User: A lone tryptophan sits in a loop of the PAZ domain of human Piwi-like protein 1, within the site this antibody Fv is modelled against.

Target sequence: TVLDFMFNFYHQTEEHKFQEQVSKELIGLVVLTKYNNKTYRVDDIDWDQNPKSTFKKADGSEVSFLEYYRKQYNQEITDLKQPVLVSQPKRRRGPGGTLPGPAMLIPELCYLTG

Starting Fv: VH: QVQLVQSGAEVKKPGSSVKVSCKASGYTSIYSVVSWVRQAPGQGLEWMGRIIPVRGTTNYAQKFQGRVTITADKSTSTAYMELSSLRSEDTAVYYCAREPLWHPRGGSKEYWGQGTTVTVSS VL: QSVLTQPPSASGTPGQRVTISCSGSSSDFGYADVNWYQQLPGTAPKLLIYDDDERYRGVPDRFSGSKSGTSASLAISGLQSEDEADYYCAAGIHSLRIWVFGGGIKLTVL

Predicted complex (target, then binder):
């Protein structure tokens, strides 16, 4: 998983350089989500979010990533401290001209495609 | 080893502002959180706010919203806490603390400064 | 209304096991990260337990943390005179991105 890659990289990297260096390795890569087999390009790593972080659903309710993946995909996230991957939508002009929001991905649930 | 060194003690009049600095030495990362905590004489610890220097993101406790400003200078590994409209009840020791944004489970490292005494009196 | 409640004091004798509690007043506490701190007079707080139950480096294994529902506990087994200190719980509230300290508890070793 992407999480396994991050742990291996952490143990082989000077601690104070880890986030910068692992970002250089992951940003720009394409990952595959194991629960729906979709691919996403990693555009950023949000180190201030983790699976216990909450977000608002379209109906205005708040849910954590942990709860969302359990209910929507029957996936149990085990590492509650991992950061969140950010994948920006590709720029395109649809009928309404509106871009979708970024996808937020959990490293534990993603495979590297390389 | 990381060591946090704070600026020296200050005596201030009511209505003024104070700005306390917190400089990190040793191997540090801009992917960290710097928090500010105070403790009035004989009282408990009170969390004031934090900054994530890499992006400048701040969050403040509701009690201090509007009076506290936390900033960071990435080039000098220094964070600052400024508290305005001082009152006698702001007399306290002010601490900074620094931790990494992320670590593997069991790998936490948290560093505290020595504290800065701020006395507010007329 | 995010308040952490701790009893104001506790005591024990050397060798005894003592448990120090911390209770949250809001539903956010169940998802919060809980840390425990020890503070000796005139010094900065020292982290003992983080992420509810992880012992910080260098902390003796007679210190342990746990969390259930709206309550968290710090247990100290084999109590020693050097354990006489103030103890604070702190909760990291994910939805607000803030921390809150409990009022602290003075532990006296008789």
């Amino acid at each position: 998983t992407v999480l396994d890659f991050m742990f291996n990289f952490y143990h082989q990297t000077e601690e104070h350089k880890f986030q910068e260096q692992v970002s250089k390795e992951l940003i720009g890569l394409v990952v595959l989500t194991k629960y729906n087999n979709k691919t996403y390009r990693v555009d950023d790593i949000d180190w201030d979010q983790n699976p216990k972080s909450t977000f608002k659903k379209a109906d205005g309710s708040e849910v954590s990533f942990l709860e969302y993946y359990r209910k929507q995909y029957n996936q149990e996230i085990t590492d509650l401290k991992q950061p969140v991957l950010v994948s920006q939508p590709k720029r395109r002009r649809g009928p309404g001209g509106t871009l979708p929001g970024p996808a937020m991905l959990i490293p534990e649930l993603c495979y590297l495609t390389g | 080893q990381v060591q946090l060194v704070q600026s020296g003690a200050e005596v201030k009049k009511p209505g003024s502002s104070v700005k306390v600095s917190c400089k990190a030495s040793g191997y540090t990362s801009i992917y960290s959180v710097v928090s500010w905590v105070r403790q009035a004489p004989g009282q408990g610890l009170e969390w004031m706010g934090r900054i994530i220097p890499v992006r400048g993101t701040t969050n403040y406790a509701q009690k201090f919203q509007g009076r506290v400003t936390i900033t960071a200078d990435k080039s000098t590994s220094t964070a600052y806490m400024e508290l305005s409209s001082l009152r006698s009840e702001d007399t306290a020791v002010y601490y900074c603390a620094r931790e990494p944004l992320w670590h593997p489970r069991g790998g936490s490292k948290e560093y505290w400064g020595q504290g800065t005494t701020v006395t507010v009196s007329s | 209304q995010s308040v952490l409640t701790q009893p104001p004091s506790a005591s024990g004798t050397p060798g005894q096991r003592v448990t120090i509690s911390c209770s949250g007043s809001s539903s956010d506490f169940g998802y919060a990260d809980v840390n425990w701190y020890q503070q000796l007079p005139g010094t900065a707080p020292k982290l003992l337990i983080y992420d509810d139950d992880e012992r910080y480096r260098g902390v003796p294994d007679r210190f342990s943390g746990s969390k259930s529902g709206t309550s968290a506990s710090l247990a100290i087994s084999g109590l020693q005179s050097e354990d006489e200190a103030d103890y604070y719980c702190a909760a990291g509230i994910h939805s607000l991105r803030i921390w809150v300290f409990g009022g602290g508890i003075k532990l006296t070793v008789l």

How do the two meet?

Model: All structures and outcomes here are computed rather than measured, so they may be mistaken. HC and LC mark the binder's heavy and light chains, each numbered sequentially, and residues without a chain label are the target's.

That tryptophan, Trp47, touches HC Tyr31, HC Leu101 and HC Trp102. Around it, Glu15, Asp44 and Asp48 pair with basic binder residues, while Lys52 and Lys81 meet LC aspartates. Each variant is compared with the parent sequence, meaning the best design so far.

User: What does HC Tyr31Gln do?

Model: Predicted affinity is lower. In CDR-H1, the tyrosine lies against Gln19, Glu20 and Trp47. Glutamine keeps Gln19 and Trp47 and adds a backbone hydrogen bond to Gln19, while HC Ile30 takes over Glu20. In this setting, that exchange apparently falls short of replacing the ring.

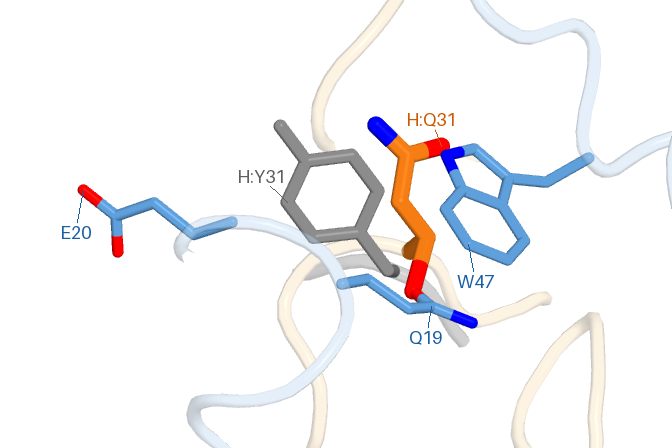
HC Tyr31Gln near Gln19, Glu20 and Trp47, with the old side chain gray, the new one orange and target residues blue. In every panel, a dashed line is a polar contact in that particular model; the text follows the consensus of the predictions, so the two can differ.

User: And HC Pro104Trp together with LC Asp33Val?

Model: This variant has far lower predicted affinity. The CDR-H3 proline touches Tyr10, whereas tryptophan also reaches Leu3, Met6, Phe7 and Phe18 and hydrogen-bonds to Asp79. However, HC Trp102 loses Phe7 and Gln82, and valine in CDR-L1 gives up the salt bridges to Lys52 and Lys81. Either edit could be responsible.

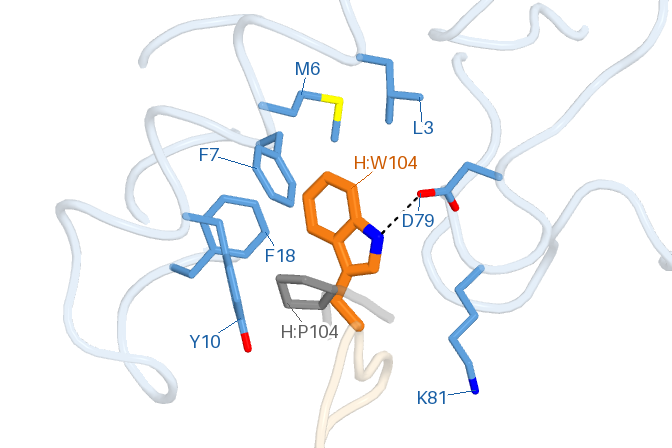
HC Pro104Trp with Leu3, Met6, Phe7, Tyr10, Phe18 and Asp79.

User: What about HC Lys109Tyr?

Model: Predicted affinity drops sharply. This CDR-H3 lysine rests against Glu15 and forms a salt bridge that neutral tyrosine cannot make. Losing the charge pair is a plausible cause, though the variant has no reliable modelled pose to inspect.

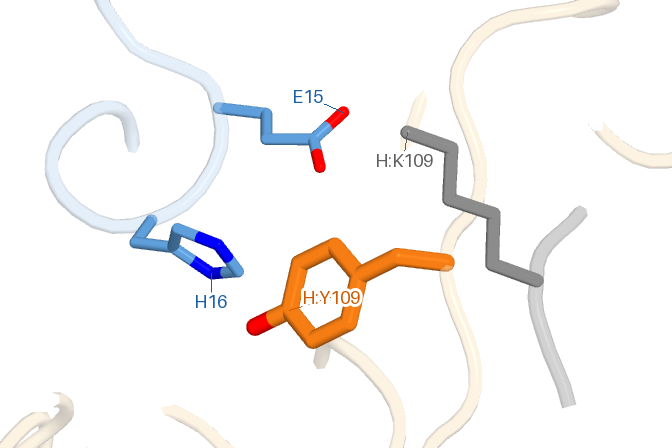
HC Lys109Tyr with Glu15 and His16.

User: How do HC Thr28Ile and HC His103Tyr fare together?

Model: They leave predicted affinity about the same. Either side chain at HC position 28 only grazes His16. The new CDR-H3 tyrosine leans on Lys81, where histidine has no steady contact, but HC Trp102 loses Gln82 and Pro83, so gains and losses may cancel.

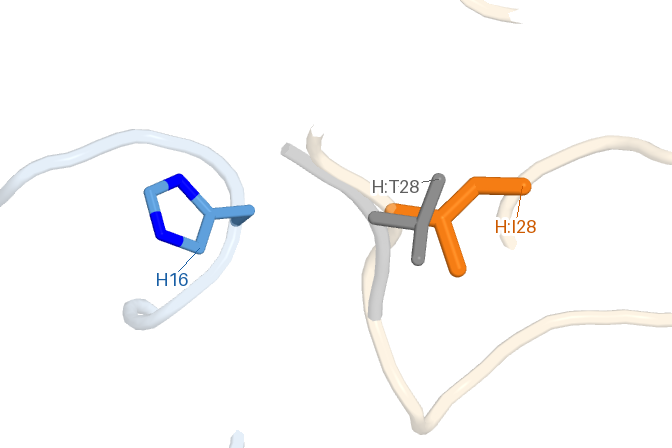
HC Thr28Ile beside His16.

User: What happens with HC Tyr31Gly?

Model: The result is lower predicted affinity. With no side chain, glycine loses the packing against Gln19, Glu20 and Trp47. Its loop neighbors gain hydrogen bonds to His16, but HC Trp102 loses its bond to the Lys81 backbone, suggesting that the disturbance spreads beyond CDR-H1.

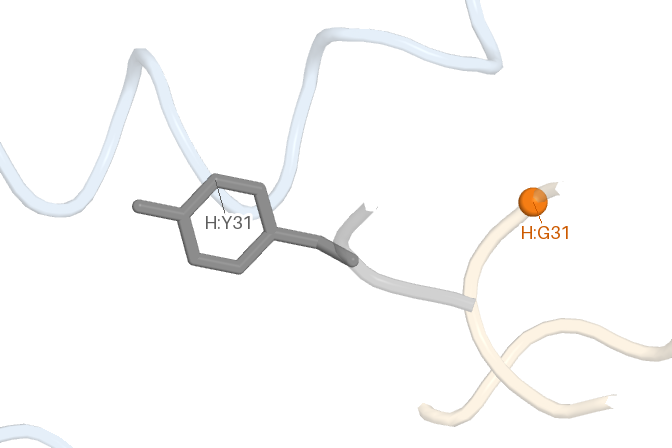
HC Tyr31Gly, with the old binder laid onto the new pose.

User: And HC Pro104Tyr?

Model: Predicted affinity is lower here too. Tyrosine keeps Tyr10 and adds Phe7, while HC Trp102 loses Phe7 and CDR-H1 loses packing against His16. The larger ring may compete with HC Trp102 for the same surface.

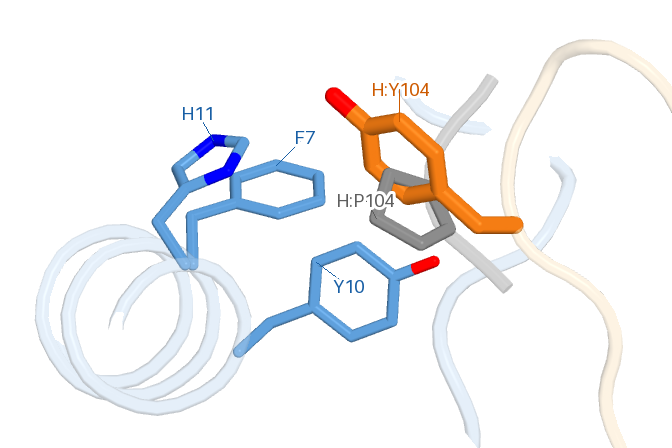
HC Pro104Tyr with Phe7, Tyr10 and His11.

User: What comes of HC Ile52Lys with HC Trp102Ala?

Model: Predicted affinity is far lower, and no dependable pose emerges. In the parent sequence, the CDR-H2 isoleucine touches Asp48. HC Trp102 nestles among Phe7, Tyr10, Phe18, Trp47, Gln82 and Pro83, hydrogen-bonding to the Lys81 backbone and, through its own backbone, to Gln19. Alanine cannot fill that aromatic pocket, which probably matters, although the paired edits prevent assigning the loss to either.

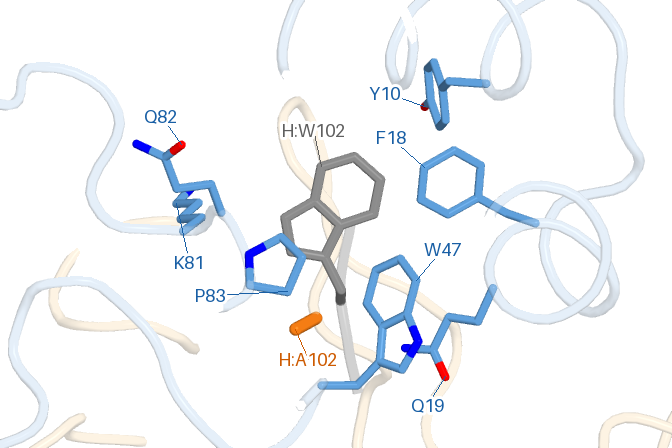
HC Trp102Ala with Tyr10, Phe18, Gln19, Trp47, Lys81, Gln82 and Pro83.

User: What does LC Leu96Pro do?

Model: Predicted affinity is higher, and this variant becomes the parent sequence. Neither residue steadily contacts the target, but their CDR-L3 neighbors gain hydrogen bonds: LC His94 to Asn50, and LC Ser95 to the side chain and backbone of Thr54. Proline restricts backbone motion and may hold the loop in a suitable shape. That seems to outweigh HC Tyr31 losing Trp47 and HC Trp102 losing Gln82.

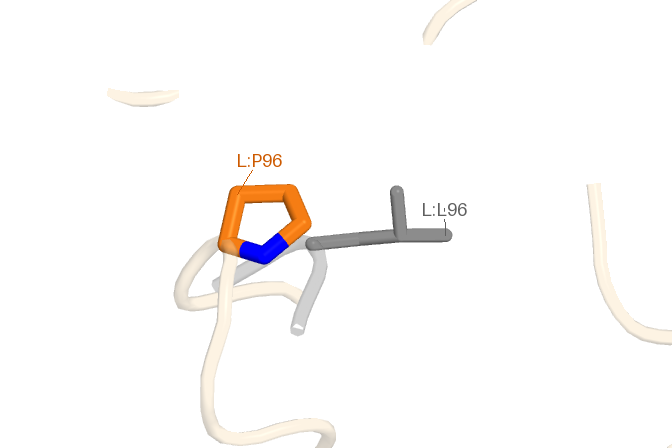
LC Leu96Pro, with no target residue near enough to draw.

User: How about HC Ile52Leu plus HC Arg55Lys?

Model: Predicted affinity hardly moves, so neither edit is kept. Both preserve the chemistry of CDR-H2: leucine touches Asp48 as isoleucine does, and lysine retains arginine's salt bridge to Asp44.

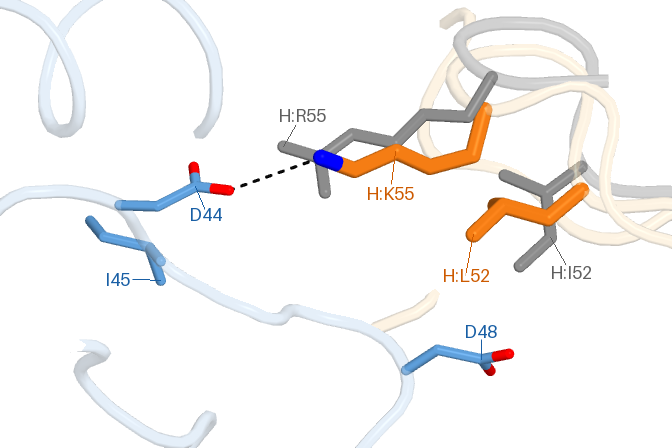
HC Arg55Lys and HC Ile52Leu with Asp44, Ile45 and Asp48.

User: And HC Tyr27Thr?

Model: It is about level with the parent sequence in predicted affinity. Threonine still rests against His16, so this CDR-H1 contact does not appear to need an aromatic ring.

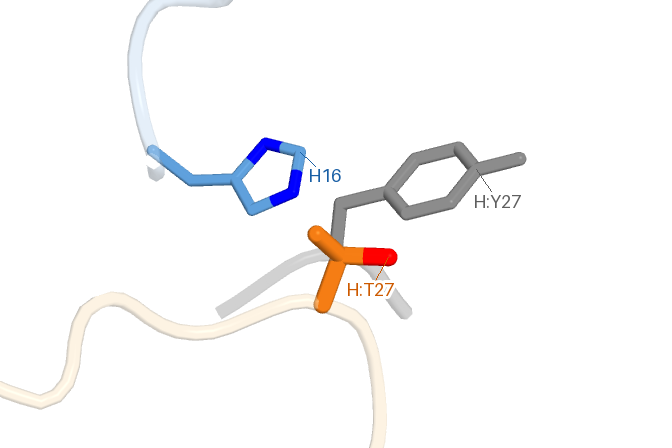
HC Tyr27Thr beside His16.

User: What follows from LC Tyr56Glu?

Model: Predicted affinity is lower. Neither side chain at this CDR-L2 position steadily touches the target. Elsewhere, HC Trp102 trades Tyr10 for Gln82 and HC Lys109 loses packing against Glu15, but these mixed shifts do not clearly explain the result.

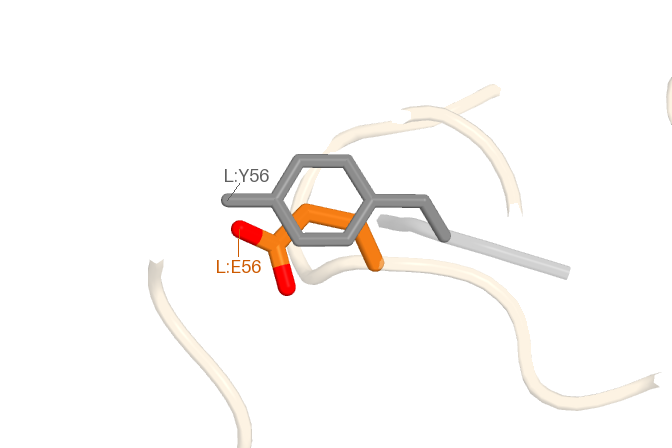
LC Tyr56Glu, with no target residue near enough to draw.

User: What does HC Tyr31Gln do in the current parent sequence?

Model: This time predicted affinity is essentially unchanged. Glutamine again touches Gln19 and Trp47 and makes its backbone hydrogen bond to Gln19. The tyrosine it replaces now touches only Gln19 and Glu20, so there may be less to lose. Tyrosine stays.

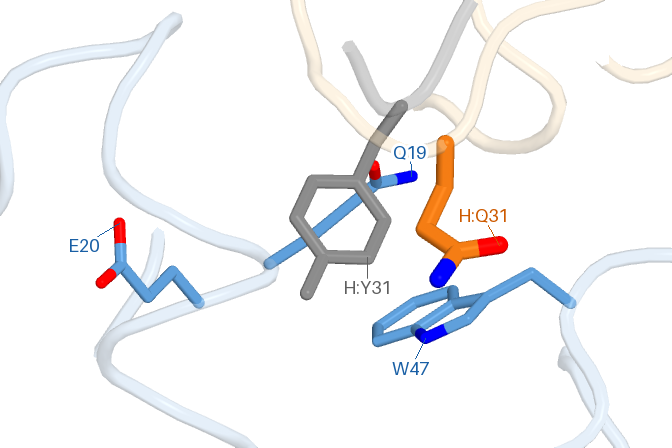
HC Tyr31Gln with Gln19, Glu20 and Trp47.

User: And LC Asp51Trp?

Model: Predicted affinity holds about steady. The CDR-L2 aspartate's salt bridge to Lys81 disappears, but tryptophan still lies against that lysine. Packing between the ring and the lysine's hydrocarbon stem may compensate.

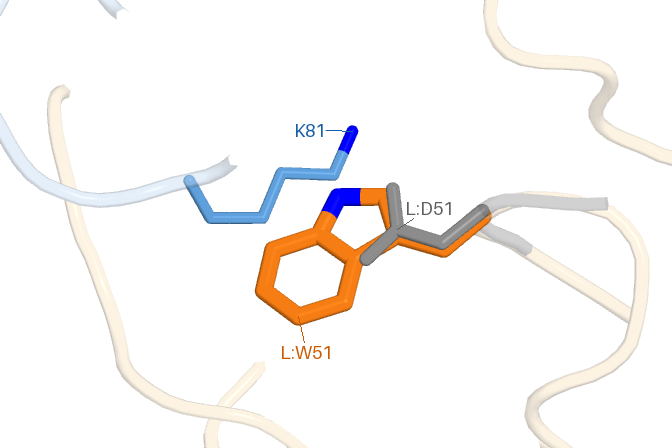
LC Asp51Trp beside Lys81.

User: What about HC Ile52Val?

Model: Slightly higher predicted affinity makes this the new parent sequence. Isoleucine presses against Asp48, whereas the shorter valine only brushes it, and HC Tyr31 regains Trp47. Less hydrocarbon beside a charged aspartate may suit this spot.

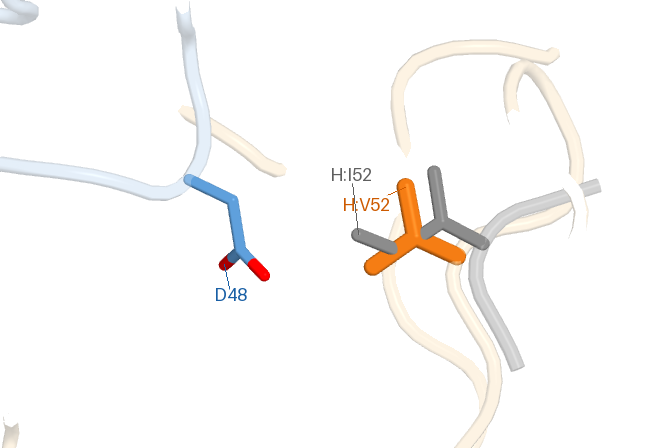
HC Ile52Val beside Asp48.

User: How does HC Pro104Met fare?

Model: Its predicted affinity is lower. Methionine extends beyond Tyr10 to Phe7 and His11, while HC Trp102 loses Phe7 and LC Asp33 loses its salt bridge to Lys81. Every larger residue tried here takes over Phe7 from HC Trp102, which supports the idea of crowding.

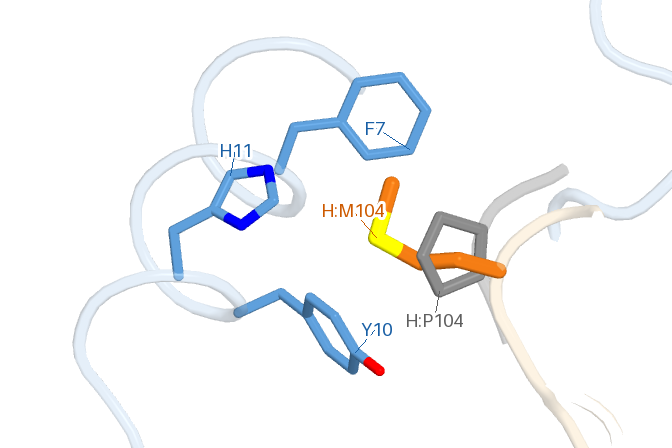
HC Pro104Met with Phe7, Tyr10 and His11.

User: And HC Thr28Ile alone?

Model: There is no appreciable change in predicted affinity. Isoleucine skims His16 just as threonine does. HC Ser29 gains a hydrogen bond to Gln19 while LC His94 loses one to Asn50, possibly an even trade.

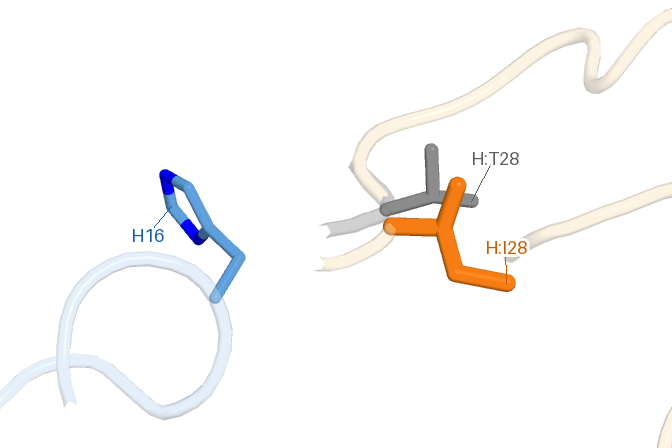
HC Thr28Ile beside His16.

User: What happens with HC Ile30Ser and LC Tyr31Leu?

Model: Predicted affinity is slightly higher, and both edits are kept. Neither residue at HC position 30 has a steady target contact. In CDR-L1, tyrosine's hydrogen bond to Glu67 gives way to leucine's glancing contacts with Lys52, Thr54 and Ser64. The contacts do not explain the gain, and neither edit can be credited alone.

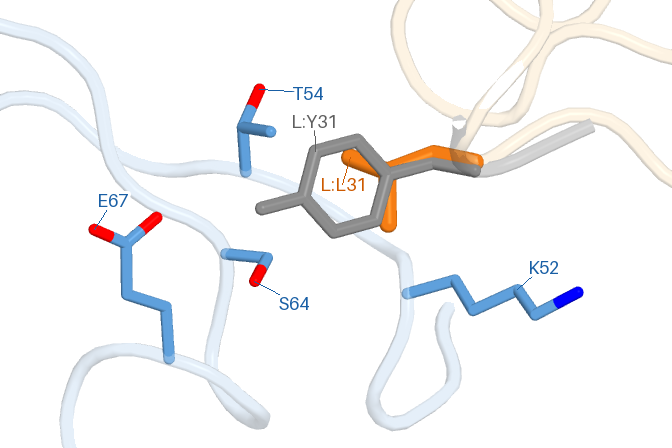
LC Tyr31Leu with Lys52, Thr54, Ser64 and Glu67.

User: Which design is best overall?

Model: It combines LC Leu96Pro, HC Ile52Val, HC Ile30Ser and LC Tyr31Leu. Its predicted affinity is far higher than the starting design's, and its interface is modelled with confidence.

Final Fv: VH: QVQLVQSGAEVKKPGSSVKVSCKASGYTSSYSVVSWVRQAPGQGLEWMGRIVPVRGTTNYAQKFQGRVTITADKSTSTAYMELSSLRSEDTAVYYCAREPLWHPRGGSKEYWGQGTTVTVSS VL: QSVLTQPPSASGTPGQRVTISCSGSSSDFGLADVNWYQQLPGTAPKLLIYDDDERYRGVPDRFSGSKSGTSASLAISGLQSEDEADYYCAAGIHSPRIWVFGGGIKLTVL

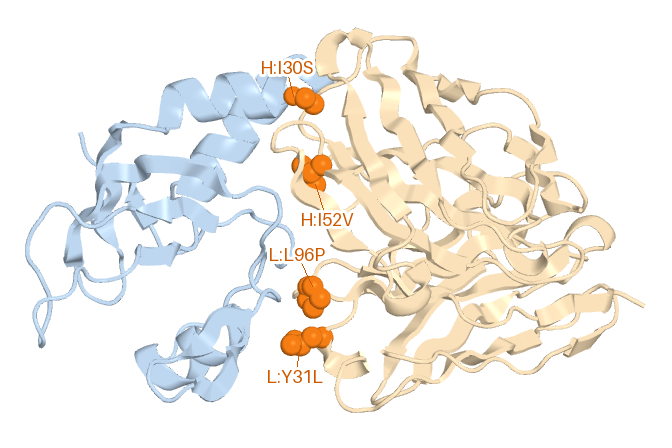
The whole final complex, with the target pale blue, the binder pale orange and side chains that differ from the start as orange spheres.

User: So what does this target want from a binder?

Model: The predictions favor an aromatic core ringed by complementary charges. HC Trp102 fills the pocket formed by Phe7, Tyr10, Phe18 and Trp47, supported by HC Leu101, a compact HC Pro104 and the ring of HC Tyr31, which glutamine matches in only one setting.

Around that core, the favored design places positive side chains against the target's acids: HC Lys109 at Glu15, HC Arg50 and LC Arg97 at Asp48, and HC Arg55 at Asp44, where lysine also seems acceptable. LC Asp33 supplies a negative partner for Lys52 and Lys81. Predicted gains come from the edges, including a small valine at HC position 52 and a proline at LC position 96, whose neighbors hydrogen-bond to Asn50 and Thr54.

The predictions disfavor bulk at HC position 104, glycine at HC position 31, tyrosine at HC position 109 and glutamate at LC position 56. Removing HC Trp102 or LC Asp33 also looks risky, though each is changed only alongside another edit.